Minibinder design against a Tegunavirus Acb2/Tad1 hairpin domain-containing protein

The starting design was an 87-residue minibinder modelled with helices 1 and 3 against a largely helical site on the Tegunavirus Acb2/Tad1 hairpin domain-containing protein.

Target sequence: MIEDIKGYKPHTDQKIETVNRIKSLEVELDKLFTEIETELVNEWSIIHAMDESPEADAAFDDNSERYRQVATAKERLKEASMWACRAVFRPTESY

Starting design: SEKRKEFRRILRAVEKEAEEELADVDDEEEADEILDRYRARLKAILDELAPDLDEDELDEHKMLIGQAMLSLKNQVDEQLARKRAAQ

Modelled complex:
Amino acid sequence: MIEDIKGYKPHTDQKIETVNRIKSLEVELDKLFTEIETELVNEWSIIHAMDESPEADAAFDDNSERYRQVATAKERLKEASMWACRAVFRPTESY
Amino acid sequence: SEKRKEFRRILRAVEKEAEEELADVDDEEEADEILDRYRARLKAILDELAPDLDEDELDEHKMLIGQAMLSLKNQVDEQLARKRAAQ
Repeated sequence: MIEDIKGYKPHTDQKIETVNRIKSLEVELDKLFTEIETELVNEWSIIHAMDESPEADAAFDDNSERYRQVATAKERLKEASMWACRAVFRPTESY
Repeated sequence: SEKRKEFRRILRAVEKEAEEELADVDDEEEADEILDRYRARLKAILDELAPDLDEDELDEHKMLIGQAMLSLKNQVDEQLARKRAAQ
């Protein structure tokens, strides 16, 4: 990025800077959610190696619900980022 | 539910077949081709089941396919990483 005016940023540059911060934070939080997702997938592999049993079925149900929870968190994060960025550029446009 | 338990049995069987096929793969491109074949197979199985599933059940089954495929991908990536580290 080229900075032509030191100490002063036009409104458009300030909005771009804010959007970049939002996207950067989204990436960092998504990375942490992906680490959680990876742990749940590794647990899936362990549970998969168990013989079929009521205990294995309960472990699958529990693991599947927790996987669904982190998948939902990742989707809600994308939605939150999208809406926040939209608000930065078009806060007063038509509804 | 009985539909979810039955689908998990299908996933266990397909994952086991895929693990056996992936066991000696040394090439990431070959691994990805194998994974794509099993993903397509699971999607075809789900397409046959879909008329009996409501929208929430269908989403659950899609999620389970995704989880199984990511598990296989992680396993083969670890396998390939270990082989490279041993060199």

On binder helix 1, R4 and R8 formed salt bridges with target D61, R9 paired with target E52, R12 rested on target H48, and E15 hydrogen bonded to target W44 and H48. Binder L11 also lay against W44, joined by L64, Q67 and A68 from helix 3. Along that helix, binder M63 contacted target S64, Y67 and R68, and binder S71 hydrogen bonded to target S45.

All structures and binding effects were computed, and none was measured. Each round mutated the best design so far, called the template, and was compared with it.

Round 1. The predicted consequence of E19D with L70T was weakened binding. Binder E19, on helix 1, had made no lasting target contact, while L70, on helix 3, had lain against target E37 and V41. The variant could not be placed reliably. Threonine's smaller nonpolar surface may have covered V41 poorly, but the two mutations were not separated.

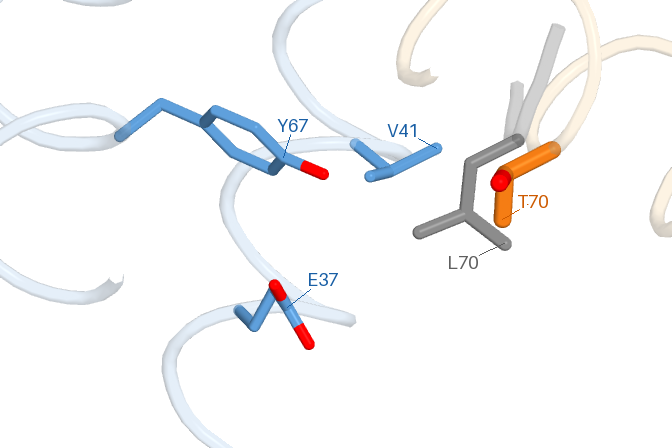
L70T beside target E37, V41 and Y67, with the old side chain gray, the new one orange and target residues blue. In every panel, a dashed line is a polar contact in that particular model; only those that persist from model to model count as bonds in the text.

Round 2. For R12K, the predicted binding verdict was unfavorable. Binder R12 had rested on target H48, and the lysine variant yielded no dependable binding arrangement. Keeping the positive charge was apparently not enough, though there were no new contacts to show why.

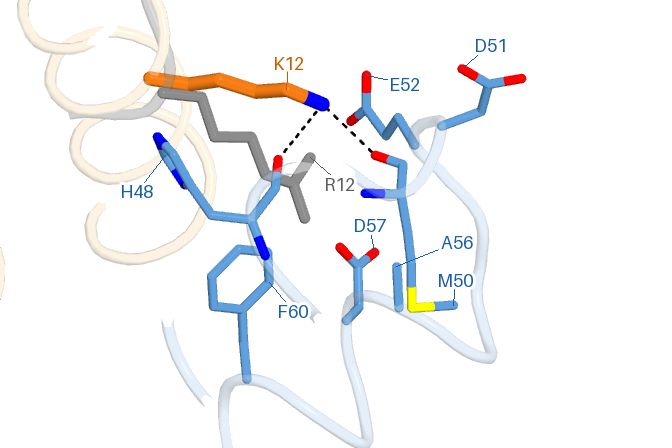
R12K with target H48, M50, D51 and E52.

Round 3. Modelling Q67I with N74Q suggested better binding. Binder I67 kept the glutamine's contacts with target W44 and Y67 but gave up its hydrogen bond to target N63. Further along helix 3, N74 had only grazed the target, whereas the longer Q74 settled against target V41. Binder L70 lost contact with target E37. A nonpolar side chain between aromatic rings and extra reach toward V41 could both have helped. The pair entered the template.

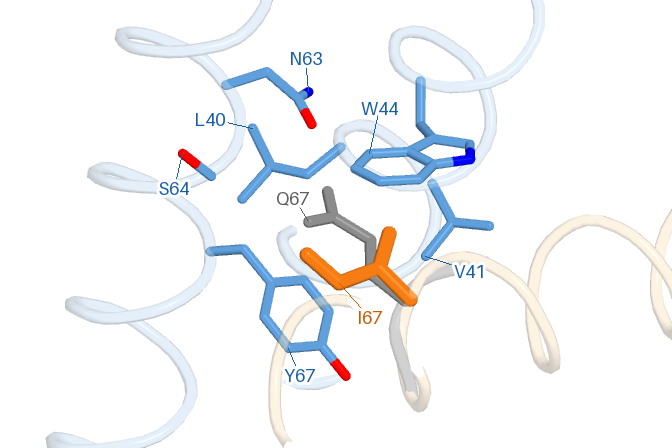
Q67I among target W44, N63 and Y67.

Round 4. With S71K included, the binder was expected to underperform the template by a wide margin. Lysine replaced the serine's hydrogen bond to target S45 with packing against target V41 and W44. Binder L70 regained target E37, but binder A68 came off W44 and binder R8 lost its salt bridge to target D61. The long, charged side chain probably crowded a spot suited to a small one.

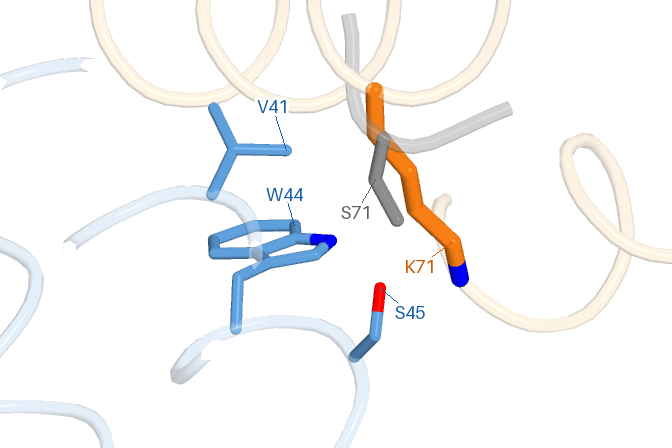
S71K beside target V41, W44 and S45.

Round 5. The R8E and M63F variant showed greatly reduced predicted binding, with no reliable placement. Binder R8 had formed salt bridges with target D57 and D61, so glutamate would have faced like charges. Binder M63 had fitted against target S64, Y67 and R68, where a rigid ring might have been harder to accommodate. Either mutation could have been responsible.

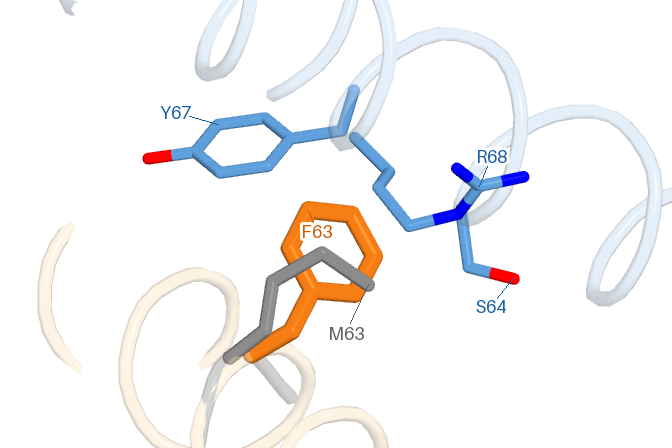
M63F near target S64, Y67 and R68, with the variant overlaid on the template's pose.

Round 6. As for I67M with A68S, the binder ended up binding worse in the model. Binder M67 still touched target W44 and Y67, and binder S68 still touched W44. Over on helix 1, R12 lost its hydrogen bonds to the backbone of target H48 and M50. A more flexible chain and a hydroxyl may have suited the aromatic patch less well, but the local contacts did not explain the decline.

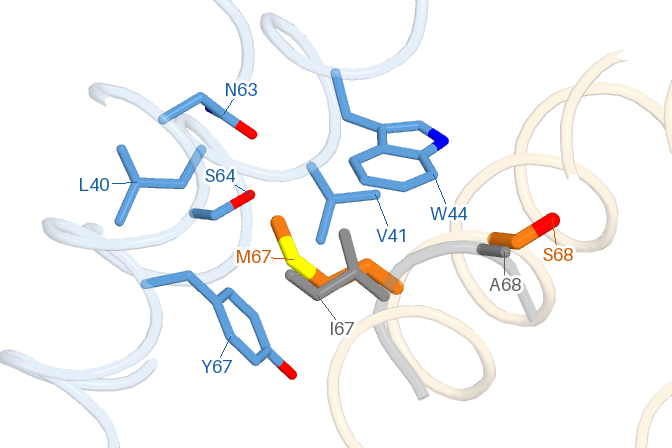
I67M and A68S against target W44 and Y67.

Round 7. The computed consequence of A68V with S71E was severely weakened binding. Binder A68 had sat against target W44 and binder S71 had bonded to target S45, but the variant's position on the target was uncertain. Both mutations enlarged small residues on neighboring turns of helix 3, suggesting limited room there.

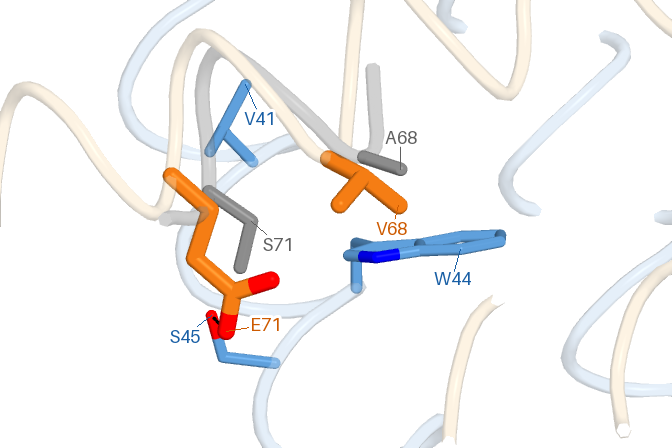
A68V and S71E near target V41, W44 and S45.

Round 8. Looking at K5D with L11K, the predicted verdict was strongly unfavorable. Binder K5 had formed a salt bridge with target D57, and binder L11 had leaned on target W44. No trustworthy complex emerged. Aspartate would probably have repelled D57, while lysine brought a positive charge to a nonpolar contact, and their separate effects were unknown.

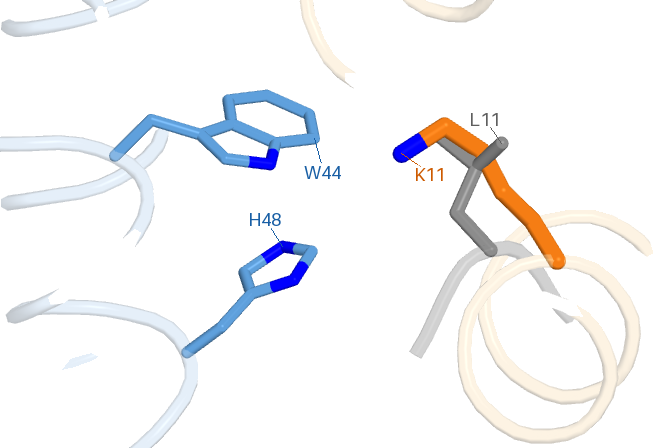
L11K near target W44 and H48, with the variant superimposed on the template's pose.

Round 9. Modelling R8F with E60P suggested much poorer binding and gave no dependable placement. Phenylalanine could not have made binder R8's salt bridges to target D57 and D61. Binder E60 had only brushed target S64, but proline lacks a backbone hydrogen bond donor and may have distorted helix 3.

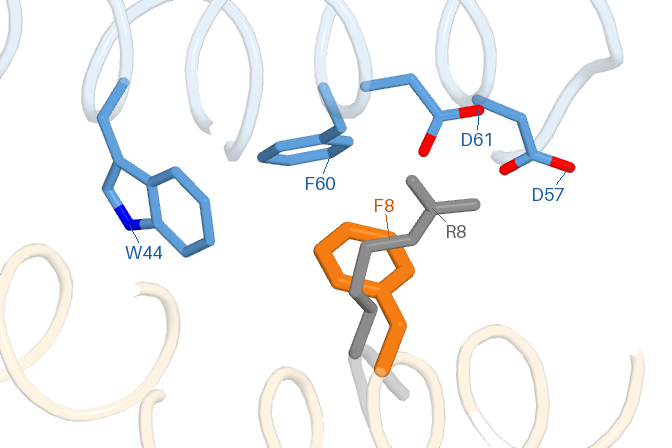
R8F among target W44, D57, F60 and D61.

Round 10. With R12M included, the binder was predicted to track the template closely. Methionine packed against target H48 in place of arginine's hydrogen bonds to the backbone of target H48 and M50, and binder R8 lost its salt bridge to target D61. Packing may have compensated, so position 12 did not seem to require a charge. The template kept arginine.

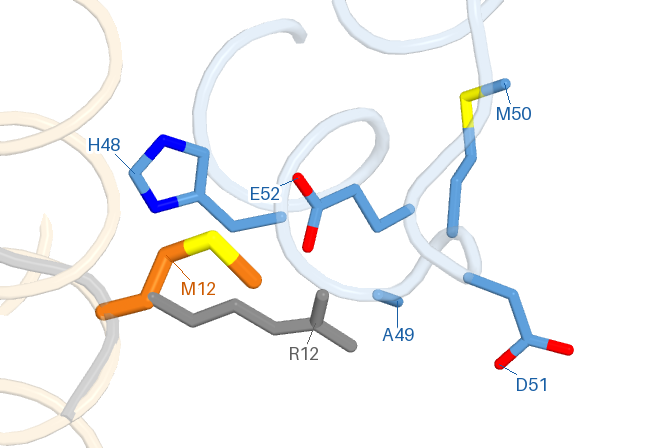
R12M beside target H48 and M50.

Round 11. The R4K and E19K variant showed improved predicted binding. Binder K4 retained the salt bridge to target D61, and added packing on target F60 and a hydrogen bond to target S64. Binder R8 traded D61 for contact with target H48 and a bond to the backbone of target I47, while binder Q75 bonded to target S45. Binder K19 made no consistent contact. K4 offered the more visible explanation, although charge reversal at 19 might also have suited this acidic site. Both mutations were carried forward.

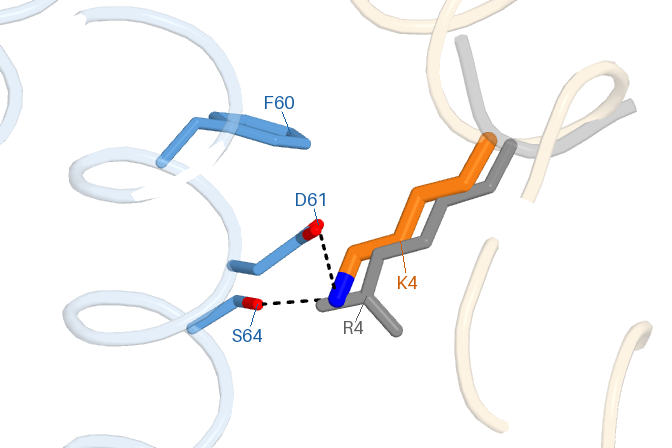
R4K with target F60, D61 and S64.

Round 12. As for S71K, tried on the updated template, the binder ended up binding far worse in the prediction. Binder S71 had again been bonded to target S45, and this time the variant could not be positioned with confidence. Two backgrounds thus agreed that lysine fitted poorly here.

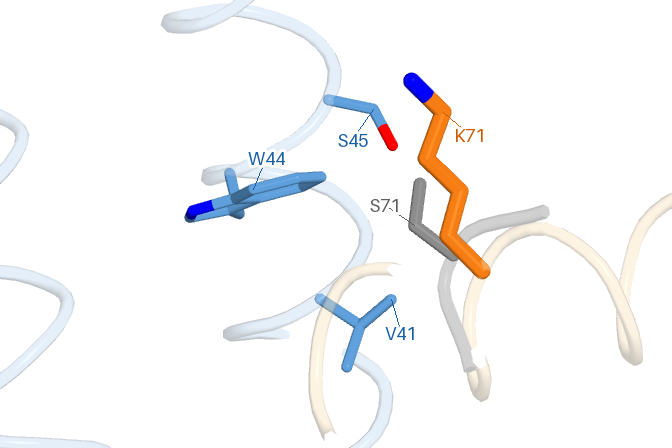
S71K near target V41, W44 and S45.

Round 13. The predicted consequence of L11Q with L64E was sharply weakened binding, without a credible docked arrangement. Both binder leucines had contacted target W44, and L64 had also touched target F60. Burying a carboxylate against two aromatic rings would probably have been costly, though L64E was not isolated from L11Q.

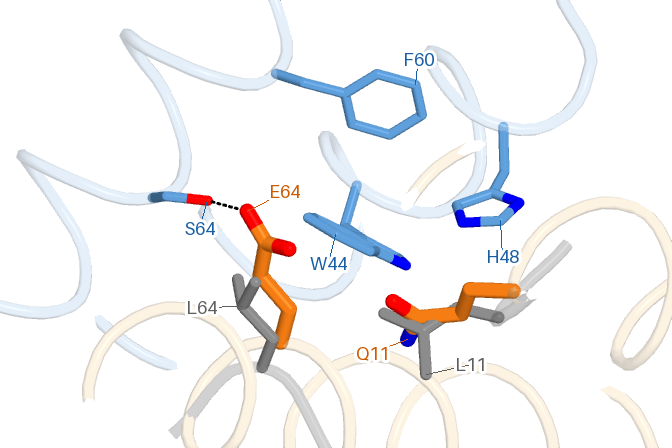
L11Q and L64E around target W44, H48 and F60.

Round 14. For K5E, the computed binding verdict was unfavorable. Binder K5's salt bridge with target D57 gave way to two negative charges close together, and binder R8 lost its contacts with target I47 and H48. Repulsion was the likely cause, consistent with the result for the K5D pair in round 8.

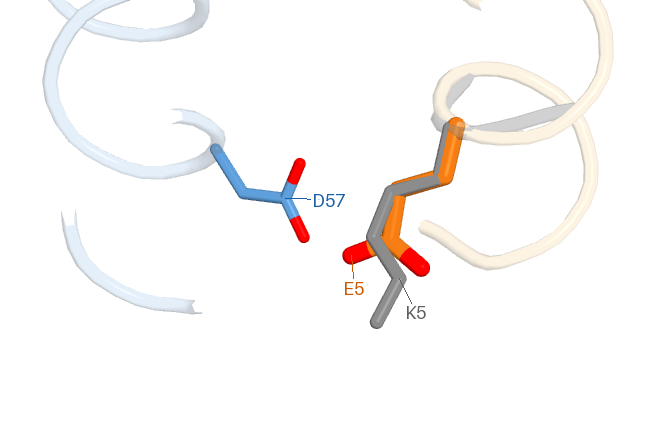
K5E facing target D57.

Round 15. Modelling K4L with L11E suggested essentially unchanged binding. Binder L4 kept none of the lysine's contacts with target F60, D61 and S64, while binder E11 exchanged packing on target W44 for a hydrogen bond to target H48. Binder S71 gained contact with W44, binder E15 lost its bond to W44, and binder R8 left target I47 and H48. Gains may have offset losses, and leucine at 11 appeared replaceable. Neither mutation was kept.

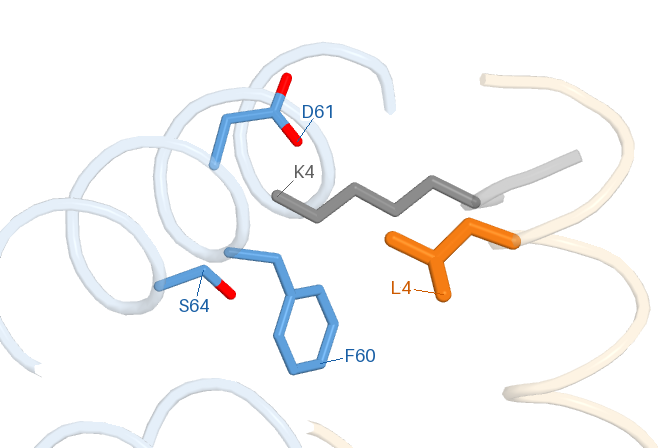
K4L near target F60, D61 and S64.

Round 16. With K4I and R9K included, the binder was expected to fall far below the template. Binder I4 had no stable target contact, and binder K9 only skimmed target E52, arginine's former salt-bridge partner. Binder R8 regained target D61 but left I47 and H48, and binder E15 lost its bond to target W44. Round 15 had tolerated similar losses at position 4, which cast suspicion on R9K, although isoleucine itself or the absence of L11E could have mattered.

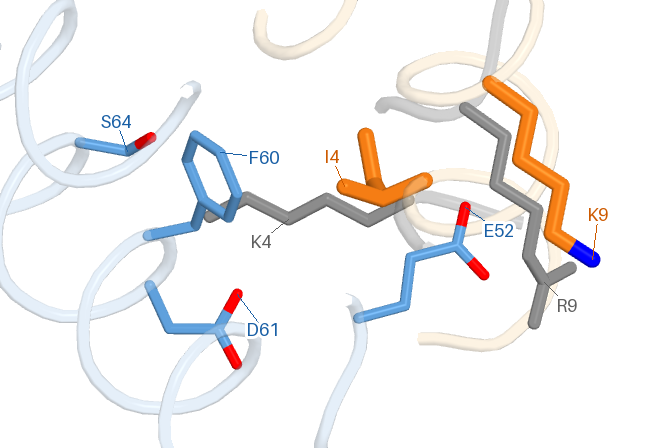
K4I and R9K with target E52, F60, D61 and S64.

Round 17. The R8Y variant showed reduced predicted binding. Binder R8 had reached target I47, H48, A56 and F60 and paired with D57. Tyrosine instead lay against target D57, F60 and D61, hydrogen bonding to D61. Binder R12, E15 and E60 gained contacts, but binder K4 lost target F60 and S64, and binder K5 lost its salt bridge to D57. The ring may have displaced these neighboring lysines.

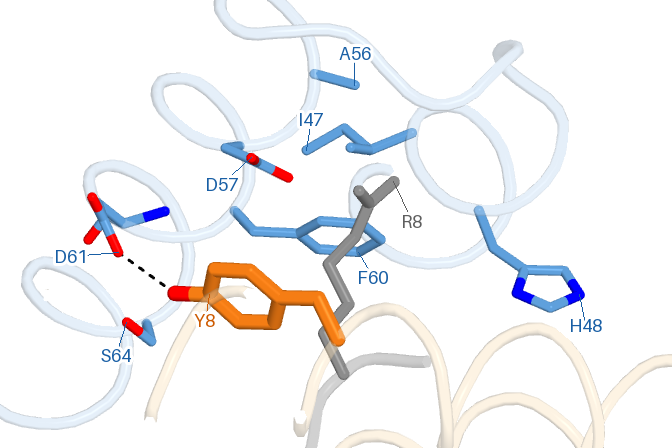
R8Y among target H48, D57, F60 and D61.

Round 18. As for R8N, the binder ended up binding better in the model. Binder N8 hydrogen bonded to target H48 and stayed against target F60, giving up arginine's salt bridge to target D57 and bond to target I47. Binder R12 gained contact with target E52, while binder L70 lost target Y67. The compact amide probably fitted while leaving room for binder K4 and K5. R8N joined the template.

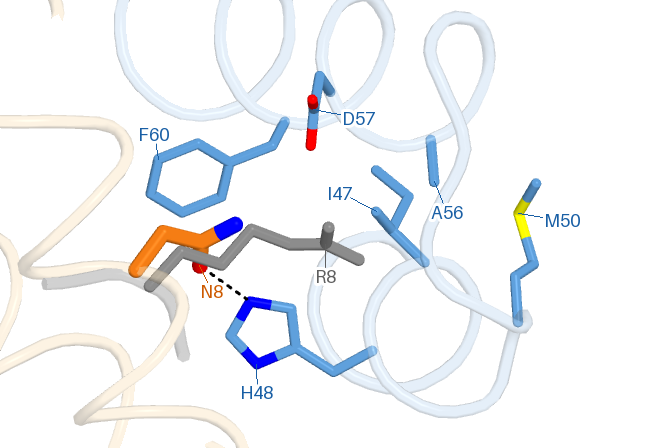
R8N with target H48, D57 and F60.

The round 18 design was the best overall. It carried R4K, R8N, E19K, Q67I and N74Q, had a confidently modelled interface, and was predicted to bind far better than the start.

Final design: SEKKKEFNRILRAVEKEAKEELADVDDEEEADEILDRYRARLKAILDELAPDLDEDELDEHKMLIGIAMLSLKQQVDEQLARKRAAQ

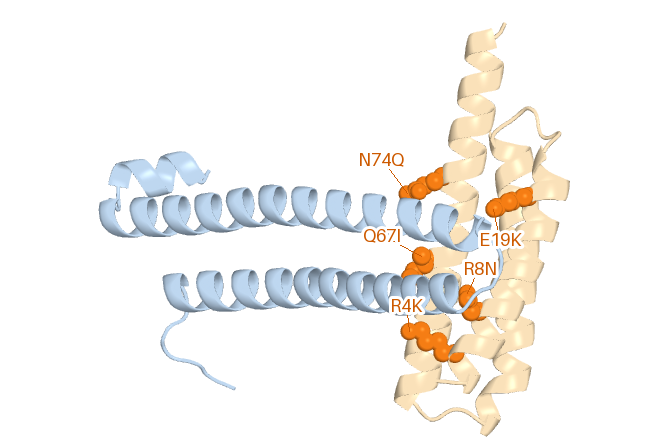
The whole final complex, with the target pale blue, the binder pale orange and side chains that differ from the start as orange spheres.

The predictions favored nonpolar cover for the target's aromatic patch of W44, F60 and Y67, supplied by binder L11, M63, L64 and I67, with L70 on target V41. They also favored small residues nearby, namely alanine at binder 68 and serine at binder 71, bonded to target S45. The clearest support was for S71, since the other positions were changed only in pairs.

On helix 1, the predictions favored positive side chains facing target acids: binder K4 at D61, K5 at D57 and R9 near E52. Around target H48, they favored hydrogen bonding from binder N8 and R12, although methionine did about as well at 12. Binder E15 bridged target W44 and H48 but was never varied.

The mutations to avoid, on these predictions, were an acid at binder 5, tyrosine at 8, and lysine at 12 or 71. Paired mutations added weaker warnings against glutamate or phenylalanine at 8, lysine at 9, proline at 60, an acid at 64 and extra bulk at 68.